# Fitting a nanobody to an ABM domain

How do you grip a surface that is partly oily and partly bare peptide backbone? The oily parts call for close packing, while backbone groups need new hydrogen-bond partners once water is pushed aside. Our target, a bacterial ABM domain-containing protein, poses both problems across a site made of helices, strands and loops.

The target sequence: MAQVAFHNSYKLKKGVSTAEFVRVVEQLNREYISKQRGYLSFELLVDGETWADITKFETKEDAETFARCGTPNAFAQKFYSFINLNSCTSHLYTIEKTFQ

The starting binder, a 124-residue nanobody: QVQLQESGGGLVQAGGSLRLSCTTSGRTFDLVFISWFRQAPGEEREFVGAILLSSGETYYADSVKGRFTISRDNAKNTFYLQMNSLKTEDTAVYYCAAKLSYYAFRRREFYNYWGQGTQVTVSS

Here is the predicted structure of the unmutated complex.
């Protein structure tokens, strides 16, 4: 079965602390995301005002379960309080090939 | 389990208005979004708008922004889609949907619960 990458892209709300946002993302990963079935890795990316996160999973089913299931309210709520949700887009990619 | 029931669909002339309702019941405590989708004949079900239950913030597809408004009545466990300035291309079956997580809230495939749909027909 092919591994998958769940990609989310967004901008932060005006005036929020970037350093605090990164700490909140770290907490969300440590306490929740990294414990999910099939979890492989998590990367937080930034280019100017555009942020992204990429979570890799062993299978498409694992990623779909993650996207459908509830997250811990406190960590997810805090994370999303930084996000301009109007700017948010999401894609679930099949990792077709990895080149070393 | 969560049950969703839409109502308020019907026939309306272009330029007119219509309000759809979505009544929720069951284990609703963990819901994150209530959203509206629509499906025209031969088309994929598409995102119309969502309300984030924790804050009341609303989000809309570009095609309906400024014309459609989502609201809620907590006393009746009911959510509304107010549709103004209707166009013939708004003709579709409208679905209420509920989601347990924040991720990909515009993507129909990640919604947990769906209503049966209500037909909206906009005549010229």
């Amino acid at each position: 079965m092919a591994q998958v990458a769940f990609h989310n892209s967004y901008k932060l709300k005006k005036g929020v602390s970037t350093a605090e946002f990164v700490r909140v993302v770290e907490q969300l990963n440590r306490e929740y995301i990294s414990k999910q079935r099939g979890y492989l890795s998590f990367e937080l990316l930034v280019d100017g005002e555009t942020w992204a996160d990429i979570t890799k999973f062993e299978t498409k089913e694992d990623a779909e379960t993650f996207a459908r299931c509830g997250t811990p309210n406190a960590f997810a709520q805090k994370f999303y309080s930084f996000i301009n949700l109007n700017s948010c887009t999401s894609h679930l990619y099949t990792i077709e090939k990895t080149f070393q | 389990q969560v049950q969703l029931q839409e109502s308020g669909g019907g026939l309306v002339q272009a330029g007119g208005s219509l309000r759809l309702s979505c009544t929720t019941s069951g284990r609703t405590f963990d819901l994150v979004f209530i959203s509206w989708f629509r499906q025209a004949p031969g088309e994929e079900r598409e995102f119309v708008g969502a309300i984030l239950l924790s804050s009341g913030e609303t989000y809309y597809a570009d095609s309906v922004k400024g014309r459609f408004t989502i609201s809620r009545d907590n006393a009746k466990n009911t959510f509304y889609l107010q549709m103004n300035s209707l166009k013939t291309e708004d003709t579709a079956v409208y679905y209420c949907a509920a989601k347990l997580s924040y991720y990909a809230f515009r993507r129909r495939e990640f919604y947990n619960y769906w209503g049966q749909g209500t037909q909206v027909t906009v005549s010229s």

All structures and outcomes here are computed predictions about the interface, not measurements. Residues are numbered sequentially along each chain, without an antibody numbering scheme. Mutations are always in the nanobody, whose binding loops are CDR1, CDR2 and CDR3. Each design is built on the running best and compared with it.

## Design 1: S101->I and Y102->A

Up, down or flat: where does this CDR3 pair send predicted binding?

Result: Sharply down.

S101 hydrogen-bonds to the backbone of target A67, which isoleucine's side chain cannot do. Y102 lies against target A76, Q77 and Y80, whereas alanine touches Y80 and L85. Losing the serine hydroxyl, the ring or both may explain the drop.

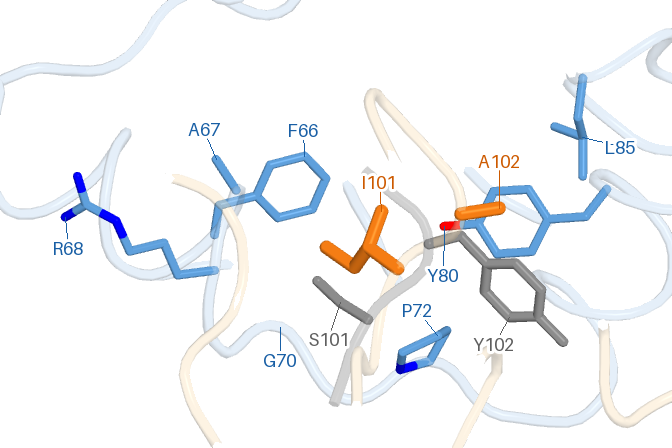
S101->I and Y102->A, with old side chains in gray, new ones in orange, and target residues including A67, G70 and Y80 in blue. Only one of the repeated predictions is pictured each time, with dashes for its possible hydrogen bonds; some don't hold up in repeat predictions, and the text doesn't count them.

## Design 2: R106->F and E109->D

Do these CDR3 mutations compromise recognition of the target?

Result: Yes, predicted recognition suffers.

R106 hydrogen-bonds to the target backbone at L85, N86 and C88. Phenylalanine instead rests against target C88, T89 and S90, probably a poor exchange. Position 109 keeps its backbone bond to target R68.

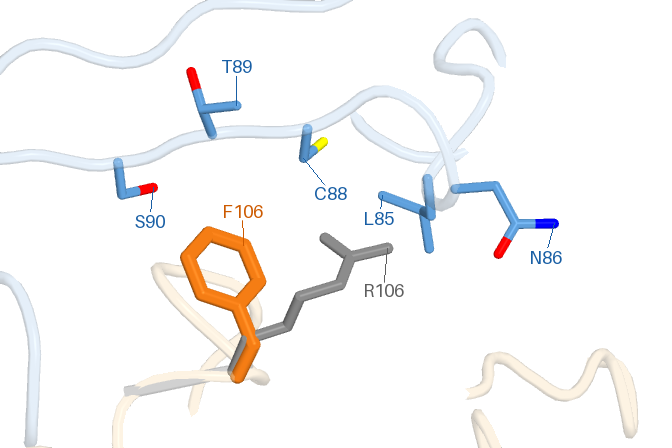
R106->F beside target L85, N86, C88, T89 and S90.

## Design 3: R107->L and N112->R

Would you keep this CDR3 variant or drop it?

Result: Drop it; modelled binding weakens.

Leucine replaces a hydrogen bond to the backbone of target S90 with simple packing. Arginine at 112 only grazes target R68, whose backbone the asparagine bonds to. New contacts from binder Y103 apparently fail to compensate.

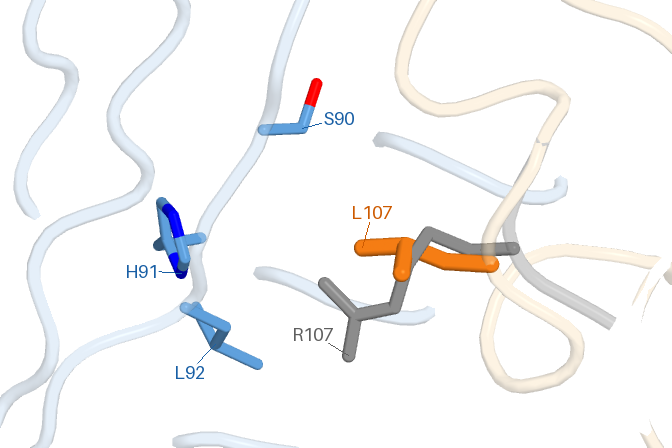
R107->L beside target S90, H91 and L92.

## Design 4: Y102->I and F110->D

True or false: this CDR3 variant would outperform the running best.

Result: False; it is predicted to do far worse.

Y102 normally meets target A76, Q77 and Y80, while F110 covers target E64 and A67. The variant cannot be placed reliably on the target, so its contacts are unknown. Removing both rings and putting an acid near E64 are plausible causes.

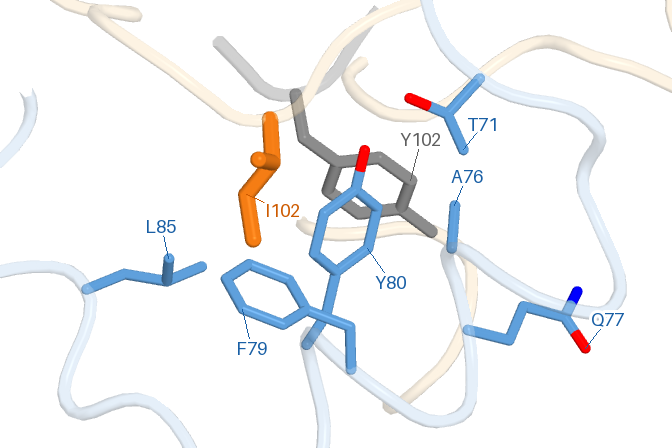
Y102->I with target residues including A76, Q77 and Y80.

## Design 5: E57->D and Y59->E

Does predicted binding go up, go down or stay flat with this CDR2 pair?

Result: Up. This becomes the running best.

E57 hardly reaches target K13, but the shorter aspartate forms a salt bridge with it. E59 keeps the tyrosine's contacts with target L85 and N86. Binder F33 and L52 also settle against target Y80, so the benefit could come from charge pairing, repacking or both.

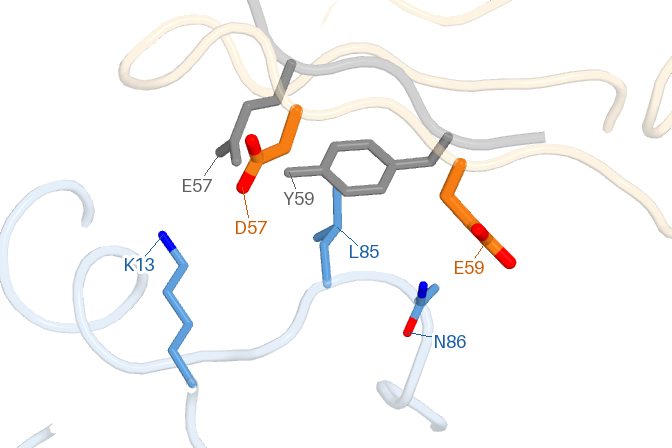
E57->D and Y59->E near target K13, L85 and N86.

## Design 6: S101->I and Y102->I

Do adjacent isoleucines in CDR3 compromise recognition?

Result: Yes, computed binding is weaker.

In the new running best, Y102 reaches among target L28, T71, A76, F79 and Y80. Isoleucine loses L28 and the backbone bond to T71. I101 gives up the hydrogen bond to target A67, as does binder K99. Greasiness alone seems insufficient here.

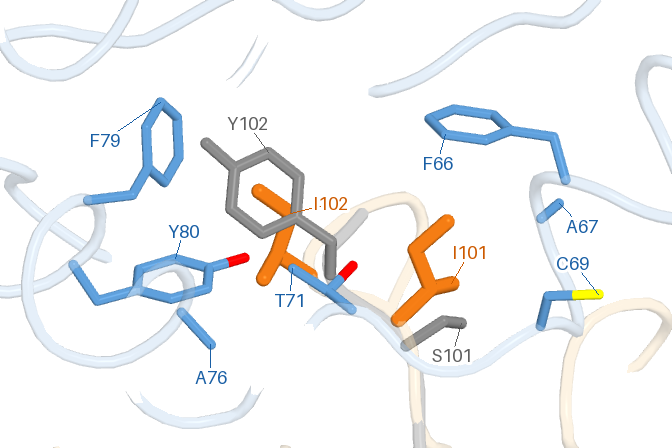
S101->I and Y102->I among target residues including A67, T71, F79 and Y80.

## Design 7: V32->L and F110->L

Keep or drop these leucines in CDR1 and CDR3?

Result: Drop them; predicted binding suffers.

Binder position 32 still touches target A76, and 110 still touches target E64 and A67. The contacts do not explain the loss.

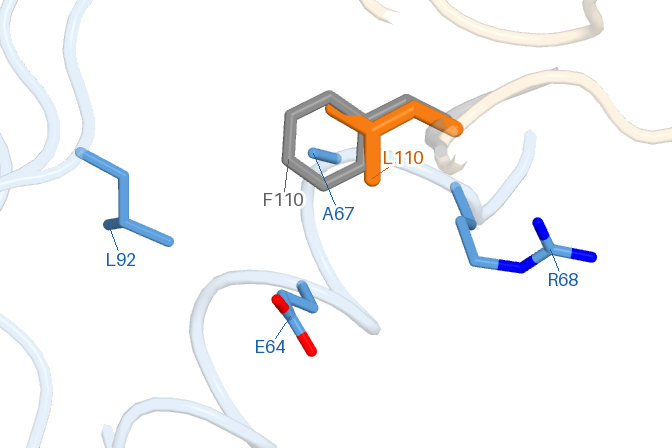
F110->L beside target E64, A67, R68 and L92.

## Design 8: E59->M and Y102->W

True or false: this variant would beat the running best.

Result: False; the predictions are about even, and neither mutation is carried forward.

Tryptophan preserves most of tyrosine's contacts, including target L28 and the backbone bonds to T71 and Y80. Methionine lies against target L85 and N86, as glutamate does. Another aromatic ring appears tolerable at 102, at least alongside M59.

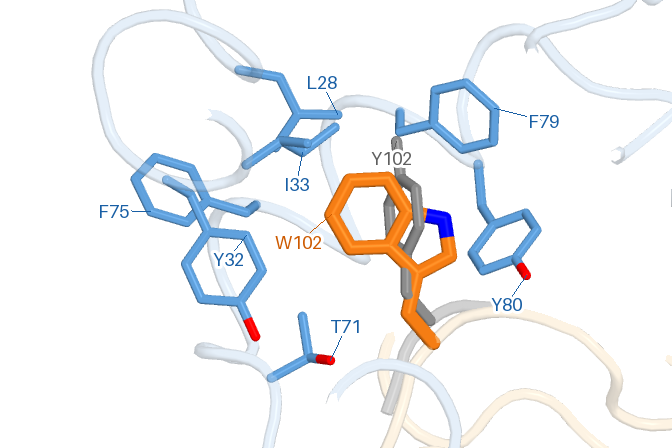
Y102->W among target residues including L28, T71, F79 and Y80.

## Design 9: R107->V and N112->Y

Up, down or flat: how does modelled binding respond?

Result: Down.

R107 only brushes the target strand from S90 to L92 here, and valine makes no lasting contact. Tyrosine at 112 leans on target R68 but forfeits the hydrogen bond to its backbone, possibly the costlier change.

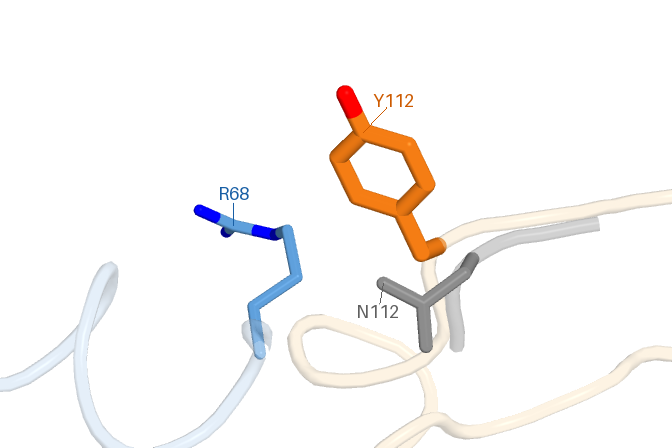
N112->Y beside target R68.

## Design 10: K99->D and F110->V

Is recognition compromised by this CDR3 pair?

Result: Yes, severely, according to the prediction.

K99 donates a hydrogen bond to the backbone of target A67; aspartate cannot, and it disengages. Valine at 110 keeps target A67 but loses E64. Both changes probably loosen the hold on the same helix.

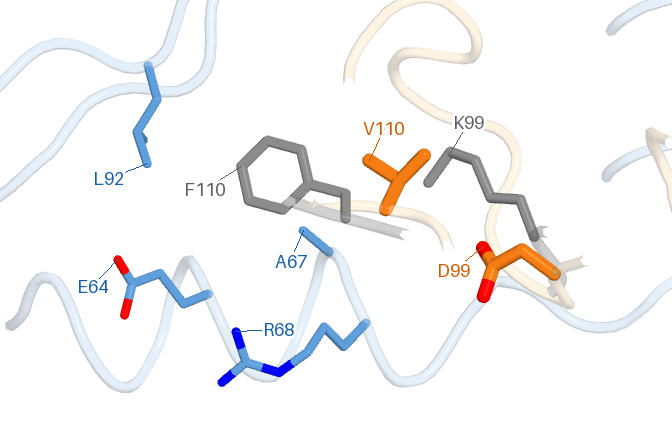
K99->D and F110->V near target E64, A67, R68 and L92.

## Design 11: A104->S and N112->D

Is this CDR3 variant one to keep or drop?

Result: Drop it; computed binding falls steeply.

Serine hydrogen-bonds to target S90 but loses alanine's packing against target F6. D112 gains a salt bridge with target R68, while the bond to that residue's backbone disappears, as does binder E109's bond to R68. An attractive charge pair may not repay what it displaces.

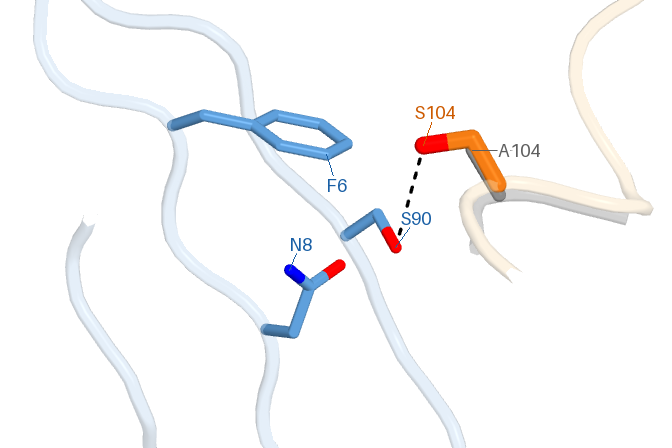
A104->S beside target F6, N8 and S90.

## Design 12: E59->Y and R107->L

True or false: this pair would improve on the running best.

Result: False; it is expected to bind far less well.

The restored tyrosine still meets target L85 and N86, but binder F33 and L52 lose the packing gained in design 5. Leucine touches target S90 with no side-chain hydrogen bond to offer. Either change could contribute.

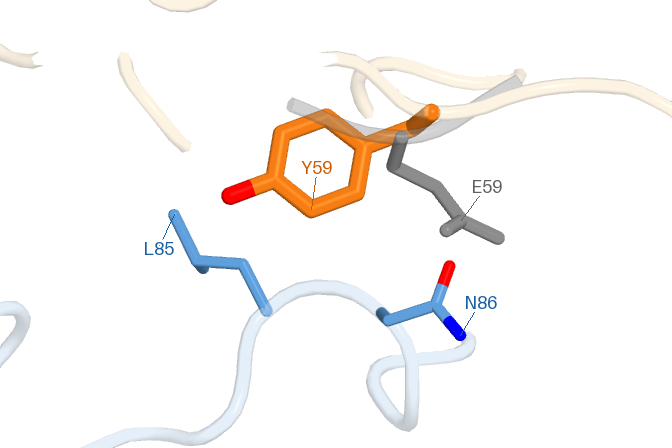
E59->Y beside target L85 and N86.

## Design 13: D57->T and E59->M

Up, down or flat: what happens to predicted binding without these CDR2 acids?

Result: Up. Both mutations join the running best.

Threonine trades the salt bridge with target K13 for contact with L85, and methionine keeps target L85 and N86. Binder Y102 and Y103 gain packing, while F33 and L52 lose some. The salt bridge is evidently dispensable, and neutral side chains may better suit the oily L85.

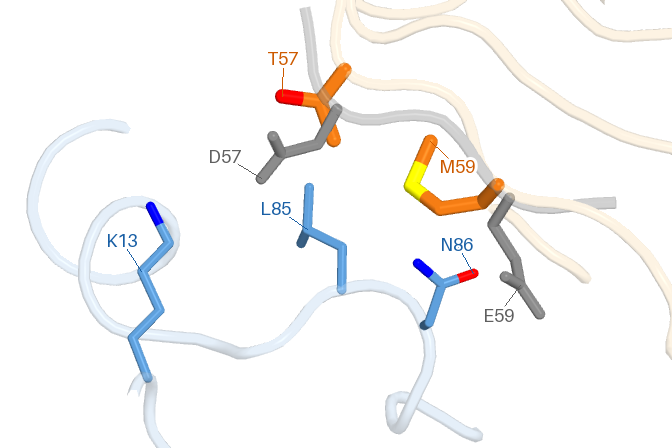
D57->T and E59->M near target K13, L85 and N86.

## Design 14: K99->Q and Y111->H

Do these CDR3 changes compromise recognition?

Result: Yes, modelled recognition is much poorer.

Glutamine merely skims target A67, losing lysine's hydrogen bond. At 111, the bond from the binder backbone to target R68 also fades. As in design 10, weaker anchoring to this helix is a likely cause.

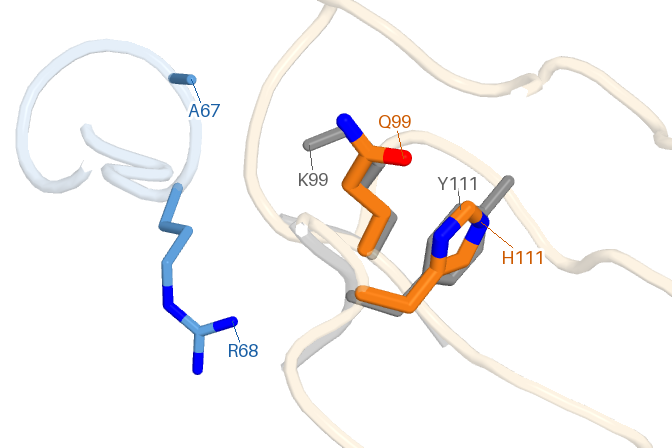
K99->Q and Y111->H beside target A67 and R68.

## Design 15: F105->I and R107->T

Would you keep or drop these smaller CDR3 side chains?

Result: Drop them; predicted binding suffers badly.

F105 spans target L85 and C88, whereas isoleucine reaches only L85. Threonine loses the bond that R107 makes to the backbone of target S90, presumably for lack of reach. Binder A104 also leaves target F6.

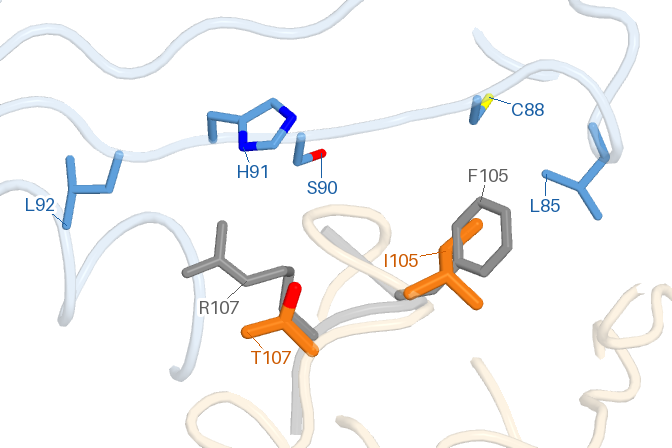
F105->I and R107->T near target residues including L85, C88 and S90.

## Design 16: Y103->V and N112->S

True or false: this CDR3 variant would outperform the running best.

Result: True; it is predicted to bind better and becomes the running best.

Valine keeps target F66 and A67 while releasing F6 and Y80, and binder F33 and L52 return to Y80. Serine preserves the hydrogen bond to the backbone of target R68. Less bulk may let the loops seat better, though neither mutation can be credited alone.

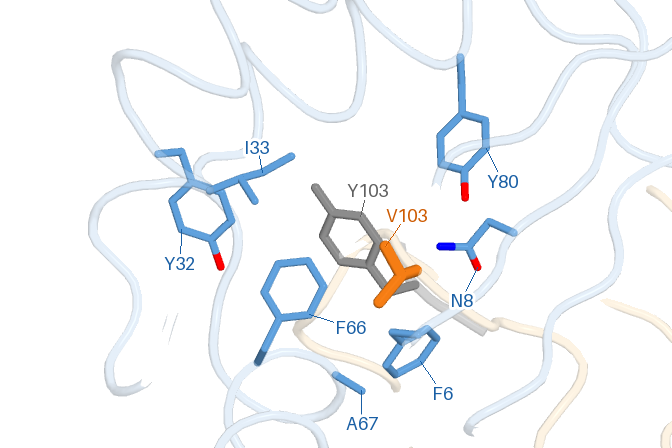
Y103->V among target residues including F6, F66, A67 and Y80.

## Design 17: Y102->I and R107->Q

Is computed binding up, down or flat with this pair?

Result: Down, by a wide margin.

Isoleucine holds target A76 and Y80 but loses L28, F66, T71 and F79, suggesting an underfilled pocket. Glutamine, though polar, does not reproduce arginine's bond to the backbone of target S90.

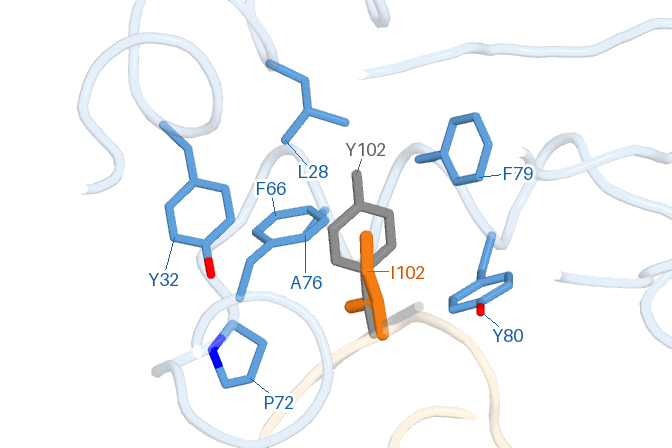
Y102->I among target residues including L28, F66, A76, F79 and Y80.

## Design 18: V32->Y and F105->L

Does this CDR1 and CDR3 pair compromise recognition?

Result: No, predicted recognition is about the same, and the running best stands.

The new tyrosine retains target A76 and adds hydrogen bonds to the backbone of T71 and N73. Leucine keeps target L85 and C88 but loses Y80, and binder L100 and S101 give up bonds to target T71 and A67, respectively. Gains and losses may cancel.

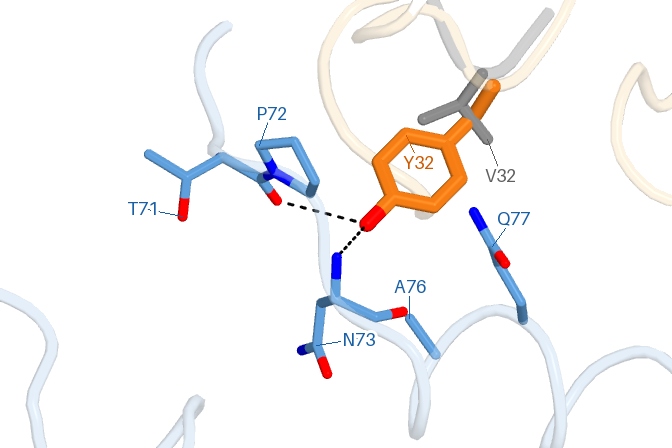
V32->Y beside target T71, P72, N73, A76 and Q77.

## What this target wants

The overall best is design 16, which carries E57->T, Y59->M, Y103->V and N112->S relative to the start. It is predicted to bind far better than the starting nanobody, with a confidently modelled interface.

Its sequence: QVQLQESGGGLVQAGGSLRLSCTTSGRTFDLVFISWFRQAPGEEREFVGAILLSSGTTMYADSVKGRFTISRDNAKNTFYLQMNSLKTEDTAVYYCAAKLSYVAFRRREFYSYWGQGTQVTVSS

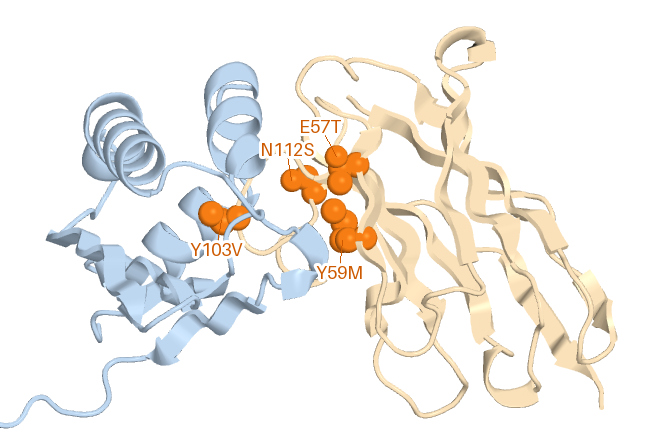
The final complex, with the target in pale blue, the binder in pale orange and side chains that differ from the start as orange spheres.

Because the mutations come in pairs, lessons about single positions are inferences. The predictions favor a large aromatic at binder position 102, filling the pocket lined by target L28, F66, F79 and Y80, and phenylalanine at 110 against target E64 and A67. Smaller hydrophobic residues can serve nearby: valine at 103, alanine at 104, and perhaps leucine in place of F105.

They also favor side chains that donate hydrogen bonds to the target backbone: binder K99 and S101 to A67, R106 to N86 and C88, R107 to S90, and serine or asparagine at 112 to R68. In CDR2, the preferred pairing is neutral T57 and M59 against target L85.

The changes to avoid, by these predictions, are replacing the rings at 102 and 110 with smaller side chains, and trading hydrogen bonds to the target backbone for oily contacts or a salt bridge.